Researcher: The target is a DUF4031 domain-containing protein from Mycobacteriaceae.

Target sequence: MTVYVDDMRMLATVGRFYARWSHLTADTEEELHEFAARLGLPRRTAQFPGTWKSHYDVTDFTRDRAMELGAVAIGYKSTEAVALLRRKRALQPPSIQLGLPLDISPQRPDPQPGTAGM

Starting minibinder: SEEDEKLLAEAFGEDMQIQVIFPFLVLVAGEENPEYEDLAIEIVDSLTDEQKEIMKERYGENYKKVMKWIKRLRKR

Folding the sequences together gives this model.
Amino acid sequence: MTVYVDDMRMLATVGRFYARWSHLTADTEEELHEFAARLGLPRRTAQFPGTWKSHYDVTDFTRDRAMELGAVAIGYKSTEAVALLRRKRALQPPSIQLGLPLDISPQRPDPQPGTAGM
Amino acid sequence: SEEDEKLLAEAFGEDMQIQVIFPFLVLVAGEENPEYEDLAIEIVDSLTDEQKEIMKERYGENYKKVMKWIKRLRKR
Repeated sequence: MTVYVDDMRMLATVGRFYARWSHLTADTEEELHEFAARLGLPRRTAQFPGTWKSHYDVTDFTRDRAMELGAVAIGYKSTEAVALLRRKRALQPPSIQLGLPLDISPQRPDPQPGTAGM
Repeated sequence: SEEDEKLLAEAFGEDMQIQVIFPFLVLVAGEENPEYEDLAIEIVDSLTDEQKEIMKERYGENYKKVMKWIKRLRKR
């Protein structure tokens, strides 16, 4: 039972709204999607589900909630983050990477205090 | 390392801005939310041809929905 949240916190600014985004990942698809459901993230917001790239993009607000629920904080470029991706890719058959349609549904960014308005 | 950075970019994408704001555009377009119409047009207008190709490949029918919605907005 290991779900991870990194600290990329890439800024995405939309008018007077902004959010910093990181990645929610896990050792397995089941752990990932079950944990995301506990966070209130609809399955349709998953990126690349069913593949080694599977993750959810999360705002700082959701990242904080994930850690409260037991997700392990990792560094975005950390050895652990890279090792996780290498393990998942090595276990995935090549044919799966080609056959899945994207199942992208929006995750609505929340307005945050300290919006970099004009 | 360079190998590590390539792996991260392959897994999560090279343009995080596109990956995080496009689901927002799909949500807004699906609800036809007037509060964000001008912003949605501005975002789409700022996309390069390369970024549009990435979105088209990654988001398929959702890309088509967003662009159709933007086209309708421009006609008003």

All structures and binding effects here are computed, and none is measured.

What happens with the binder mutations E5M, V26M and R58N, in helices 1, 2 and 4?

Modeller: Predicted binding is reduced. Binder E5 originally forms a salt bridge with target K77, R58 rests against target F48, and V26 has no steady partner. Losing the charge pair may matter, but the mutant cannot be placed reliably.

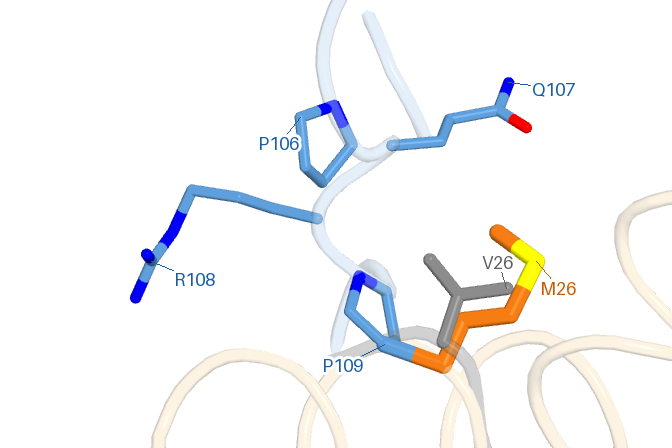
V26M near target P106, Q107, R108 and P109, with the old side chain gray, the new one orange and target residues blue. Each close-up shows one of several predicted models, with close polar atoms joined by dashes; a bond that most other predictions lack is treated as absent in the text.

Researcher: And E10Q in helix 1 with Q17W in helix 2?

Modeller: The pair underperforms in silico, with no trustworthy pose. Glutamine cannot keep E10's salt bridge to target R89, and tryptophan may be too bulky where Q17 meets target A12.

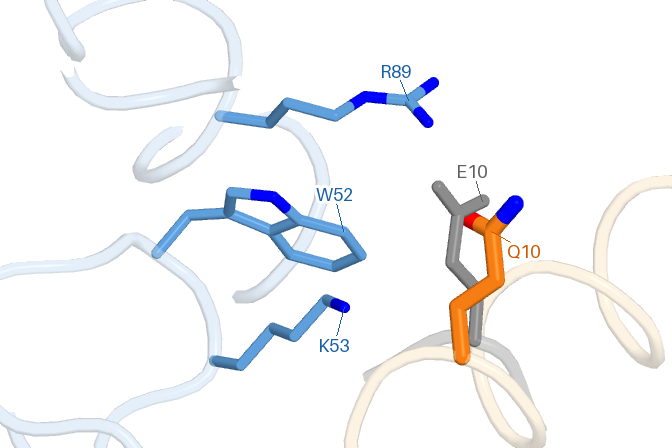
E10Q beside target W52, K53 and R89.

Researcher: What about L7H in helix 1, with Q17F and I21P in helix 2?

Modeller: A predicted loss, with the placement uncertain. Histidine is more polar than L7, which nestles against target W52, L85 and R86, and position 17 again gains a ring. I21 only grazes target V14, but proline could distort the binder's helix.

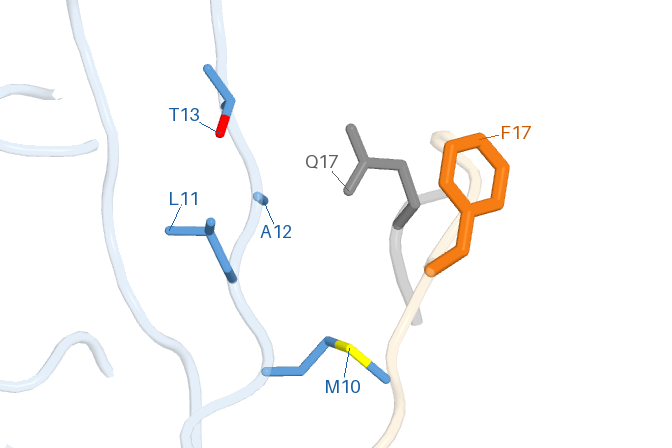
Q17F laid onto the earlier pose, near target M10, L11, A12 and T13.

Researcher: How do Q17E and Q19S in helix 2 fare with L39E in helix 3?

Modeller: The modelled interaction gets stronger, making this mutant the incumbent, the design to build on. Where L39 lies against target G15, E39 forms a salt bridge with target R16 and hydrogen-bonds to its backbone. E17 lets go of target A12, and S19 remains marginal. The charge pair may help, but it is not isolated.

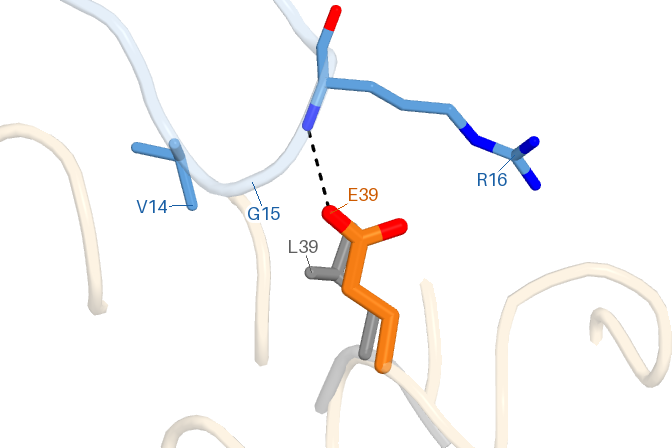
L39E near target V14, G15 and R16, with the old binder laid onto the new pose.

Researcher: What of E5D and E10F in helix 1, plus R58M in helix 4?

Modeller: Predicted binding is essentially unchanged, so the incumbent stays. D5 still pairs with target K77, F10 keeps target W52 and adds K53, and M58 retains the backbone hydrogen bond to target F48. These preserved contacts may explain the tolerance.

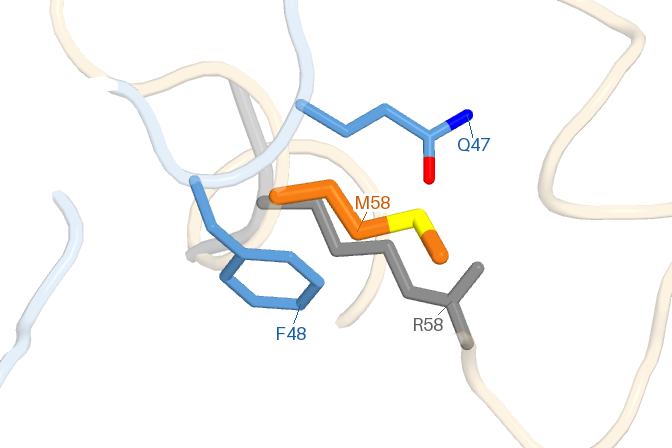
R58M beside target Q47 and F48.

Researcher: And V26S in helix 2 with E39M in helix 3?

Modeller: Predicted affinity is far lower, and no dependable pose emerges. V26 now sits against target P42, R44 and T45, and serine offers them less nonpolar surface. Methionine cannot form the salt bridge to target R16. Either change could contribute.

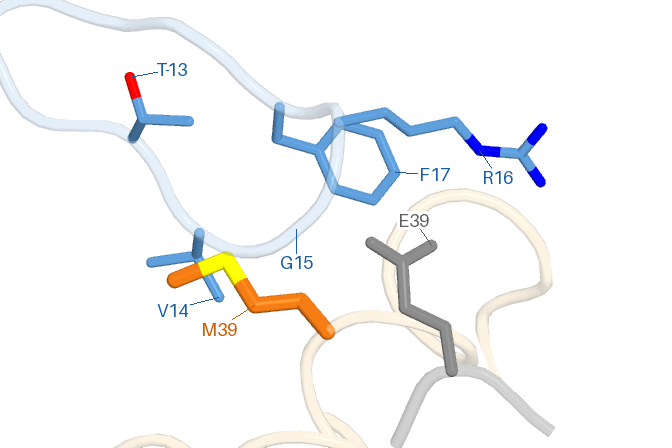
E39M laid onto the earlier pose, along target T13 to F17.

Researcher: What do D4T and L7K in helix 1 do alongside F24Y in helix 2?

Modeller: They bring a large predicted loss and an unresolved pose. Threonine removes the charge pairing with target R86, while lysine puts a positive charge near that same arginine, replacing a hydrophobic contact. Tyrosine adds a hydroxyl where F24 meets nonpolar target V14 and F17. All are plausible costs.

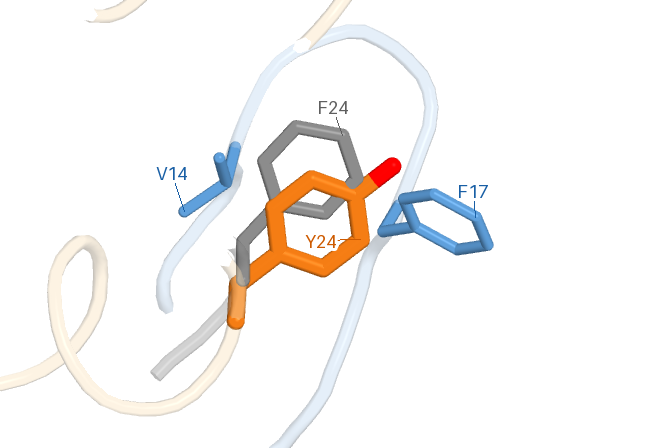
F24Y laid onto the earlier pose, beside target V14 and F17.

Researcher: How about F12D in helix 1 and F22D in helix 2?

Modeller: The modelled interaction gets much weaker, with no reliable placement. F12 fits among target H23, T25, H55, Y76 and L85, whereas F22 merely brushes target R44. Swapping the pocket's ring for a small charged group seems the likelier cause.

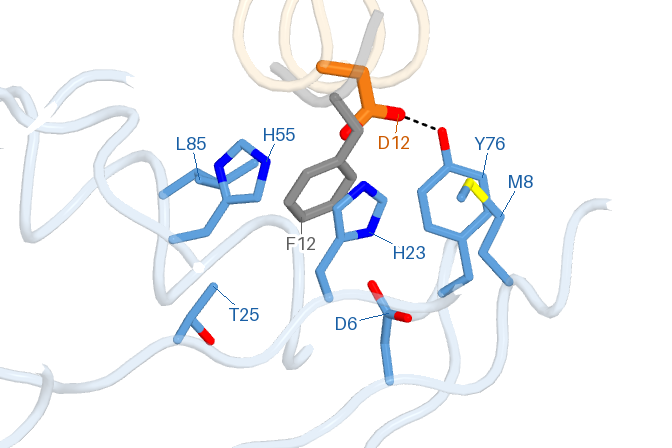
F12D among target D6, M8, H23, T25, H55, Y76 and L85.

Researcher: And F12Y in helix 1 with Y36L in helix 3?

Modeller: A large predicted gain, and both are carried forward. Y12 keeps the same pocket neighbours, while L36 gives up Y36's contacts with target R16 and F17. The pose shifts, bringing binder L27 against target P42 and letting S19's backbone hydrogen-bond to target Q47. A hydroxyl may suit the partly polar pocket, but neither mutation can be credited alone.

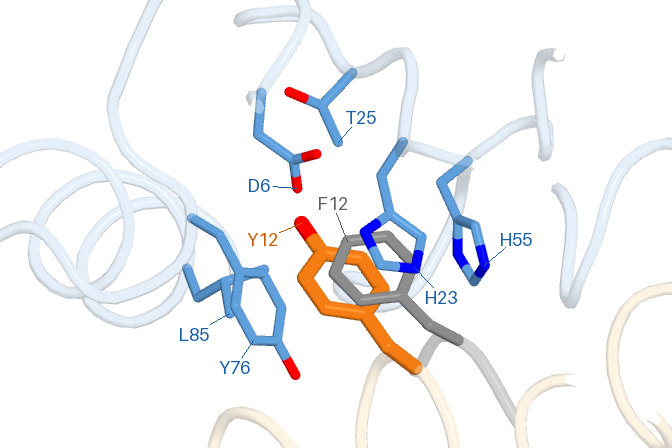
F12Y among target D6, H23, T25, H55, Y76 and L85.

Researcher: What follows from L27Y in helix 2, E32D in a loop and E57K in helix 4?

Modeller: This mutant outperforms the incumbent in silico and replaces it. Y27 preserves leucine's contacts with target P42, R44 and T45 and also reaches G114. Binder F24 picks up target M118, and V26's backbone hydrogen-bonds to target R44. Positions 32 and 57 have no steady partners, so the larger ring is the likeliest contributor.

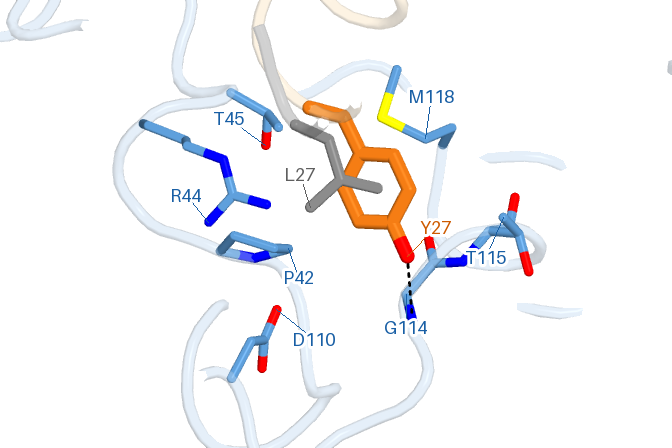
L27Y near target P42, R44, T45, G114 and M118.

Researcher: Suppose E17Q, S19Q and E39L restore those starting residues in helices 2 and 3?

Modeller: Predicted affinity holds about level, and the incumbent is kept. L39 loses the bonds to target R16, while Q17 gains a hydrogen bond to target T13's backbone and Q19 keeps its backbone bond to target Q47. Either these changes offset each other or the salt bridge matters little in this pose.

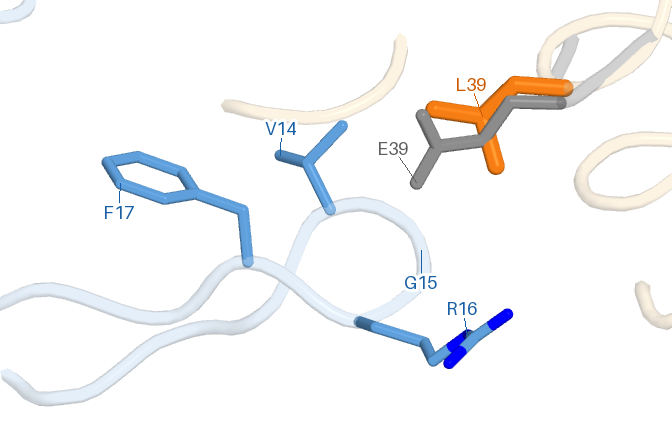
E39L beside target V14, G15, R16 and F17.

Researcher: What about I43H in helix 3 and N62I in helix 5?

Modeller: Predicted binding is sharply reduced, leaving the pose uncertain. I43 covers target V14 and G15, a patch that may not suit polar histidine. N62 hydrogen-bonds to the backbone of target L102, which isoleucine's side chain cannot do.

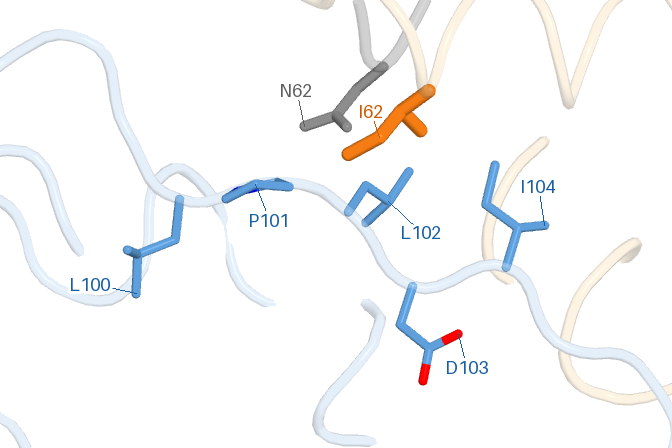
N62I laid onto the earlier pose, along target L100 to I104.

Researcher: And L8Y in helix 1, with M16W and S19N in helix 2?

Modeller: They underperform by a wide margin in silico. Yet Y8 extends from target K77 to Y76, A81, V82 and L85, and W16 adds target Y76 to M8 and M10. Meanwhile binder Y12 loses target Y76, and N19 loses the backbone bond to target Q47. The bulky rings may displace more useful interactions than they create.

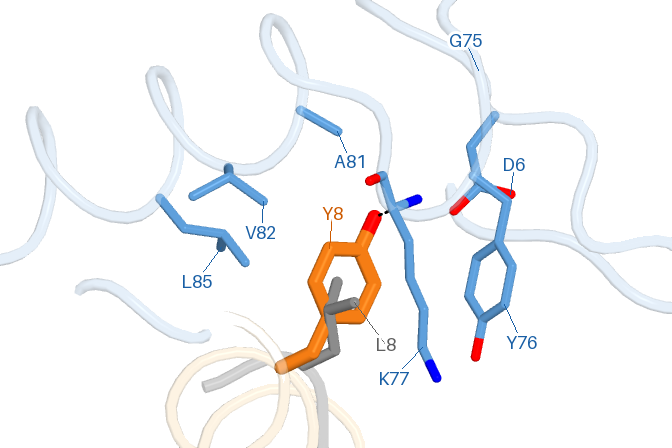
L8Y near target Y76, K77, A81, V82 and L85.

Researcher: How do R58E in helix 4 and K65V in helix 5 compare?

Modeller: The modelled interaction is about as strong, and neither is adopted. E58 largely withdraws from target F48, while V65 settles against target L102 and I104, which lysine only skims. The effects may cancel, or both may be small.

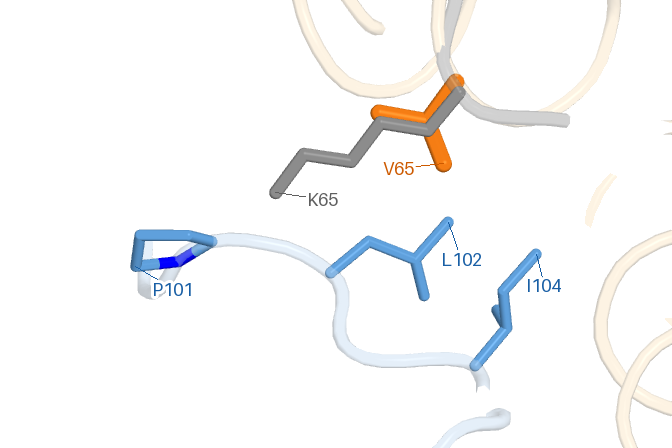
K65V beside target P101, L102 and I104.

Researcher: What of Y12W, F24N and Y59F, in helices 1, 2 and 4?

Modeller: Predicted affinity is much lower. W12 touches the same pocket residues, but the pose shifts. N24 keeps target V14 and trades M118 for F17 and W21, putting an amide in nonpolar surroundings. F59 loses Y59's hydrogen bond to target Q47 and its contact with F48. Tryptophan may be oversized, though the other mutations could equally be responsible.

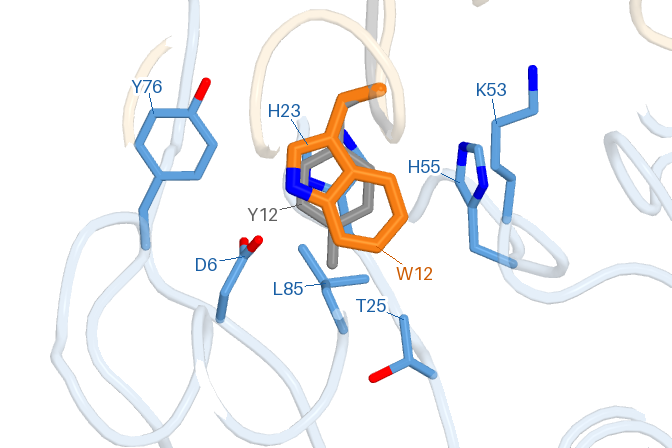
Y12W among target D6, H23, T25, K53, H55, Y76 and L85.

Researcher: And M16I and V20F in helix 2, with L36A in helix 3?

Modeller: The predicted loss is large. I16 keeps target M10 but loses M8. F20 leaves target V14 and reaches M10 and A12, while binder Y12 loses target T25. A36 gains only a glancing contact with target F17. Branching at 16 and bulk at 20 may disturb how helix 2 sits.

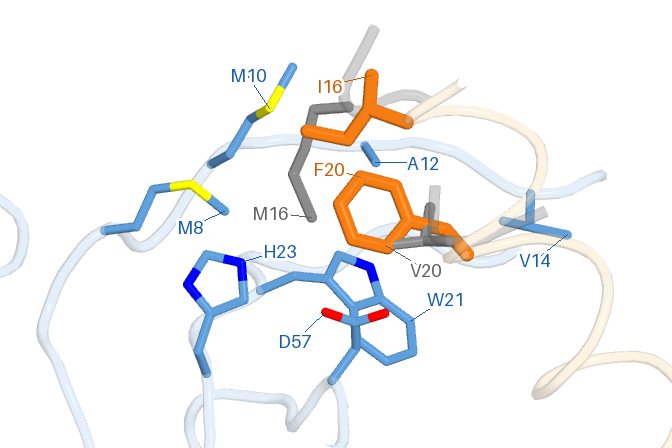
V20F and M16I near target M8, M10, A12, V14, W21, H23 and D57.

Researcher: What happens with P23G in helix 2 and E37Q in helix 3?

Modeller: Predicted binding is improved, and both are kept. P23 leans on target Q47 and M118, whereas G23 scarcely reaches target T45 and Q47. Position 37 has no steady partner either way. Binder M16, however, gains target H23 and D57. Removing proline may let the helix settle, but the mutated residues' own contacts do not explain the gain.

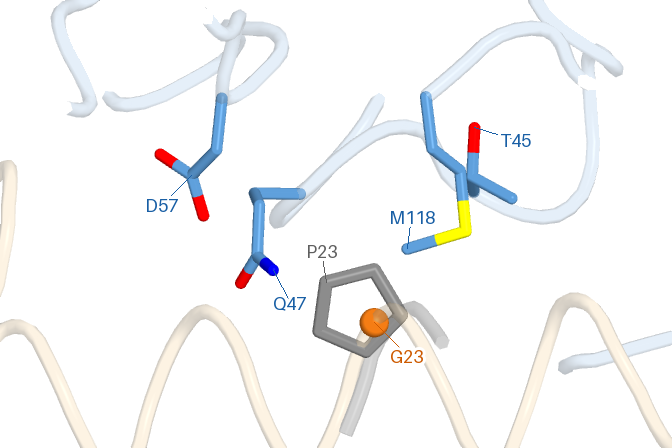
P23G near target T45, Q47, D57 and M118.

Researcher: Which design is best overall?

Modeller: That mutant, with predicted binding far better than the start's. It carries F12Y, Q17E, Q19S, P23G, L27Y, E32D, Y36L, E37Q, L39E and E57K.

Final sequence: SEEDEKLLAEAYGEDMEISVIFGFLVYVAGEDNPELQDEAIEIVDSLTDEQKEIMKKRYGENYKKVMKWIKRLRKR

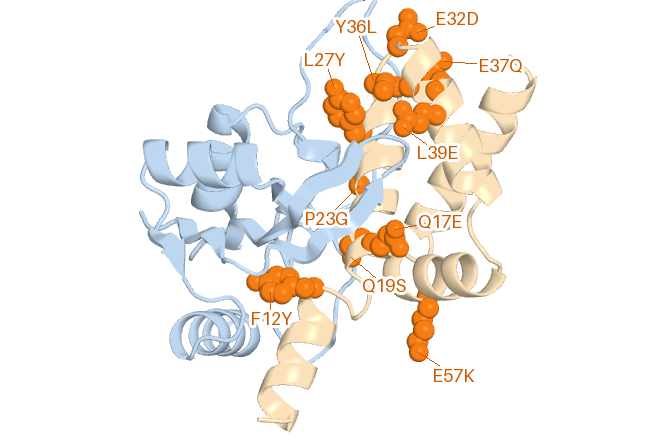
The final complex, with the target pale blue, the binder pale orange and side chains that differ from the start as orange spheres.

Researcher: What does this target want from a binder?

Modeller: Because the mutations come in groups, individual preferences are inferred. The predictions favor an aromatic ring at binder position 12, preferably tyrosine, in the pocket of target H23, T25, H55, Y76 and L85. Nearby, they favor leucine at 7 against target W52 and L85, with acidic residues at 4 and 5 facing target R86 and K77.

Along helix 2, they favor flexible methionine at 16, compact valine at 20 and 26, glycine over proline at 23, phenylalanine at 24 and tyrosine at 27. Elsewhere, nonpolar I43 covers target V14, while Y59 and N62 supply hydrogen bonds to target Q47 and L102. Glutamate at 39 suits target R16 but appears dispensable, and binder positions 10, 58 and 65 tolerate some change.

The predictions disfavor mutants with aspartate or tryptophan at 12, more polar residues at 7, 24, 26 or 43, or large rings at 8, 16, 17 or 20, even when those rings touch more of the target.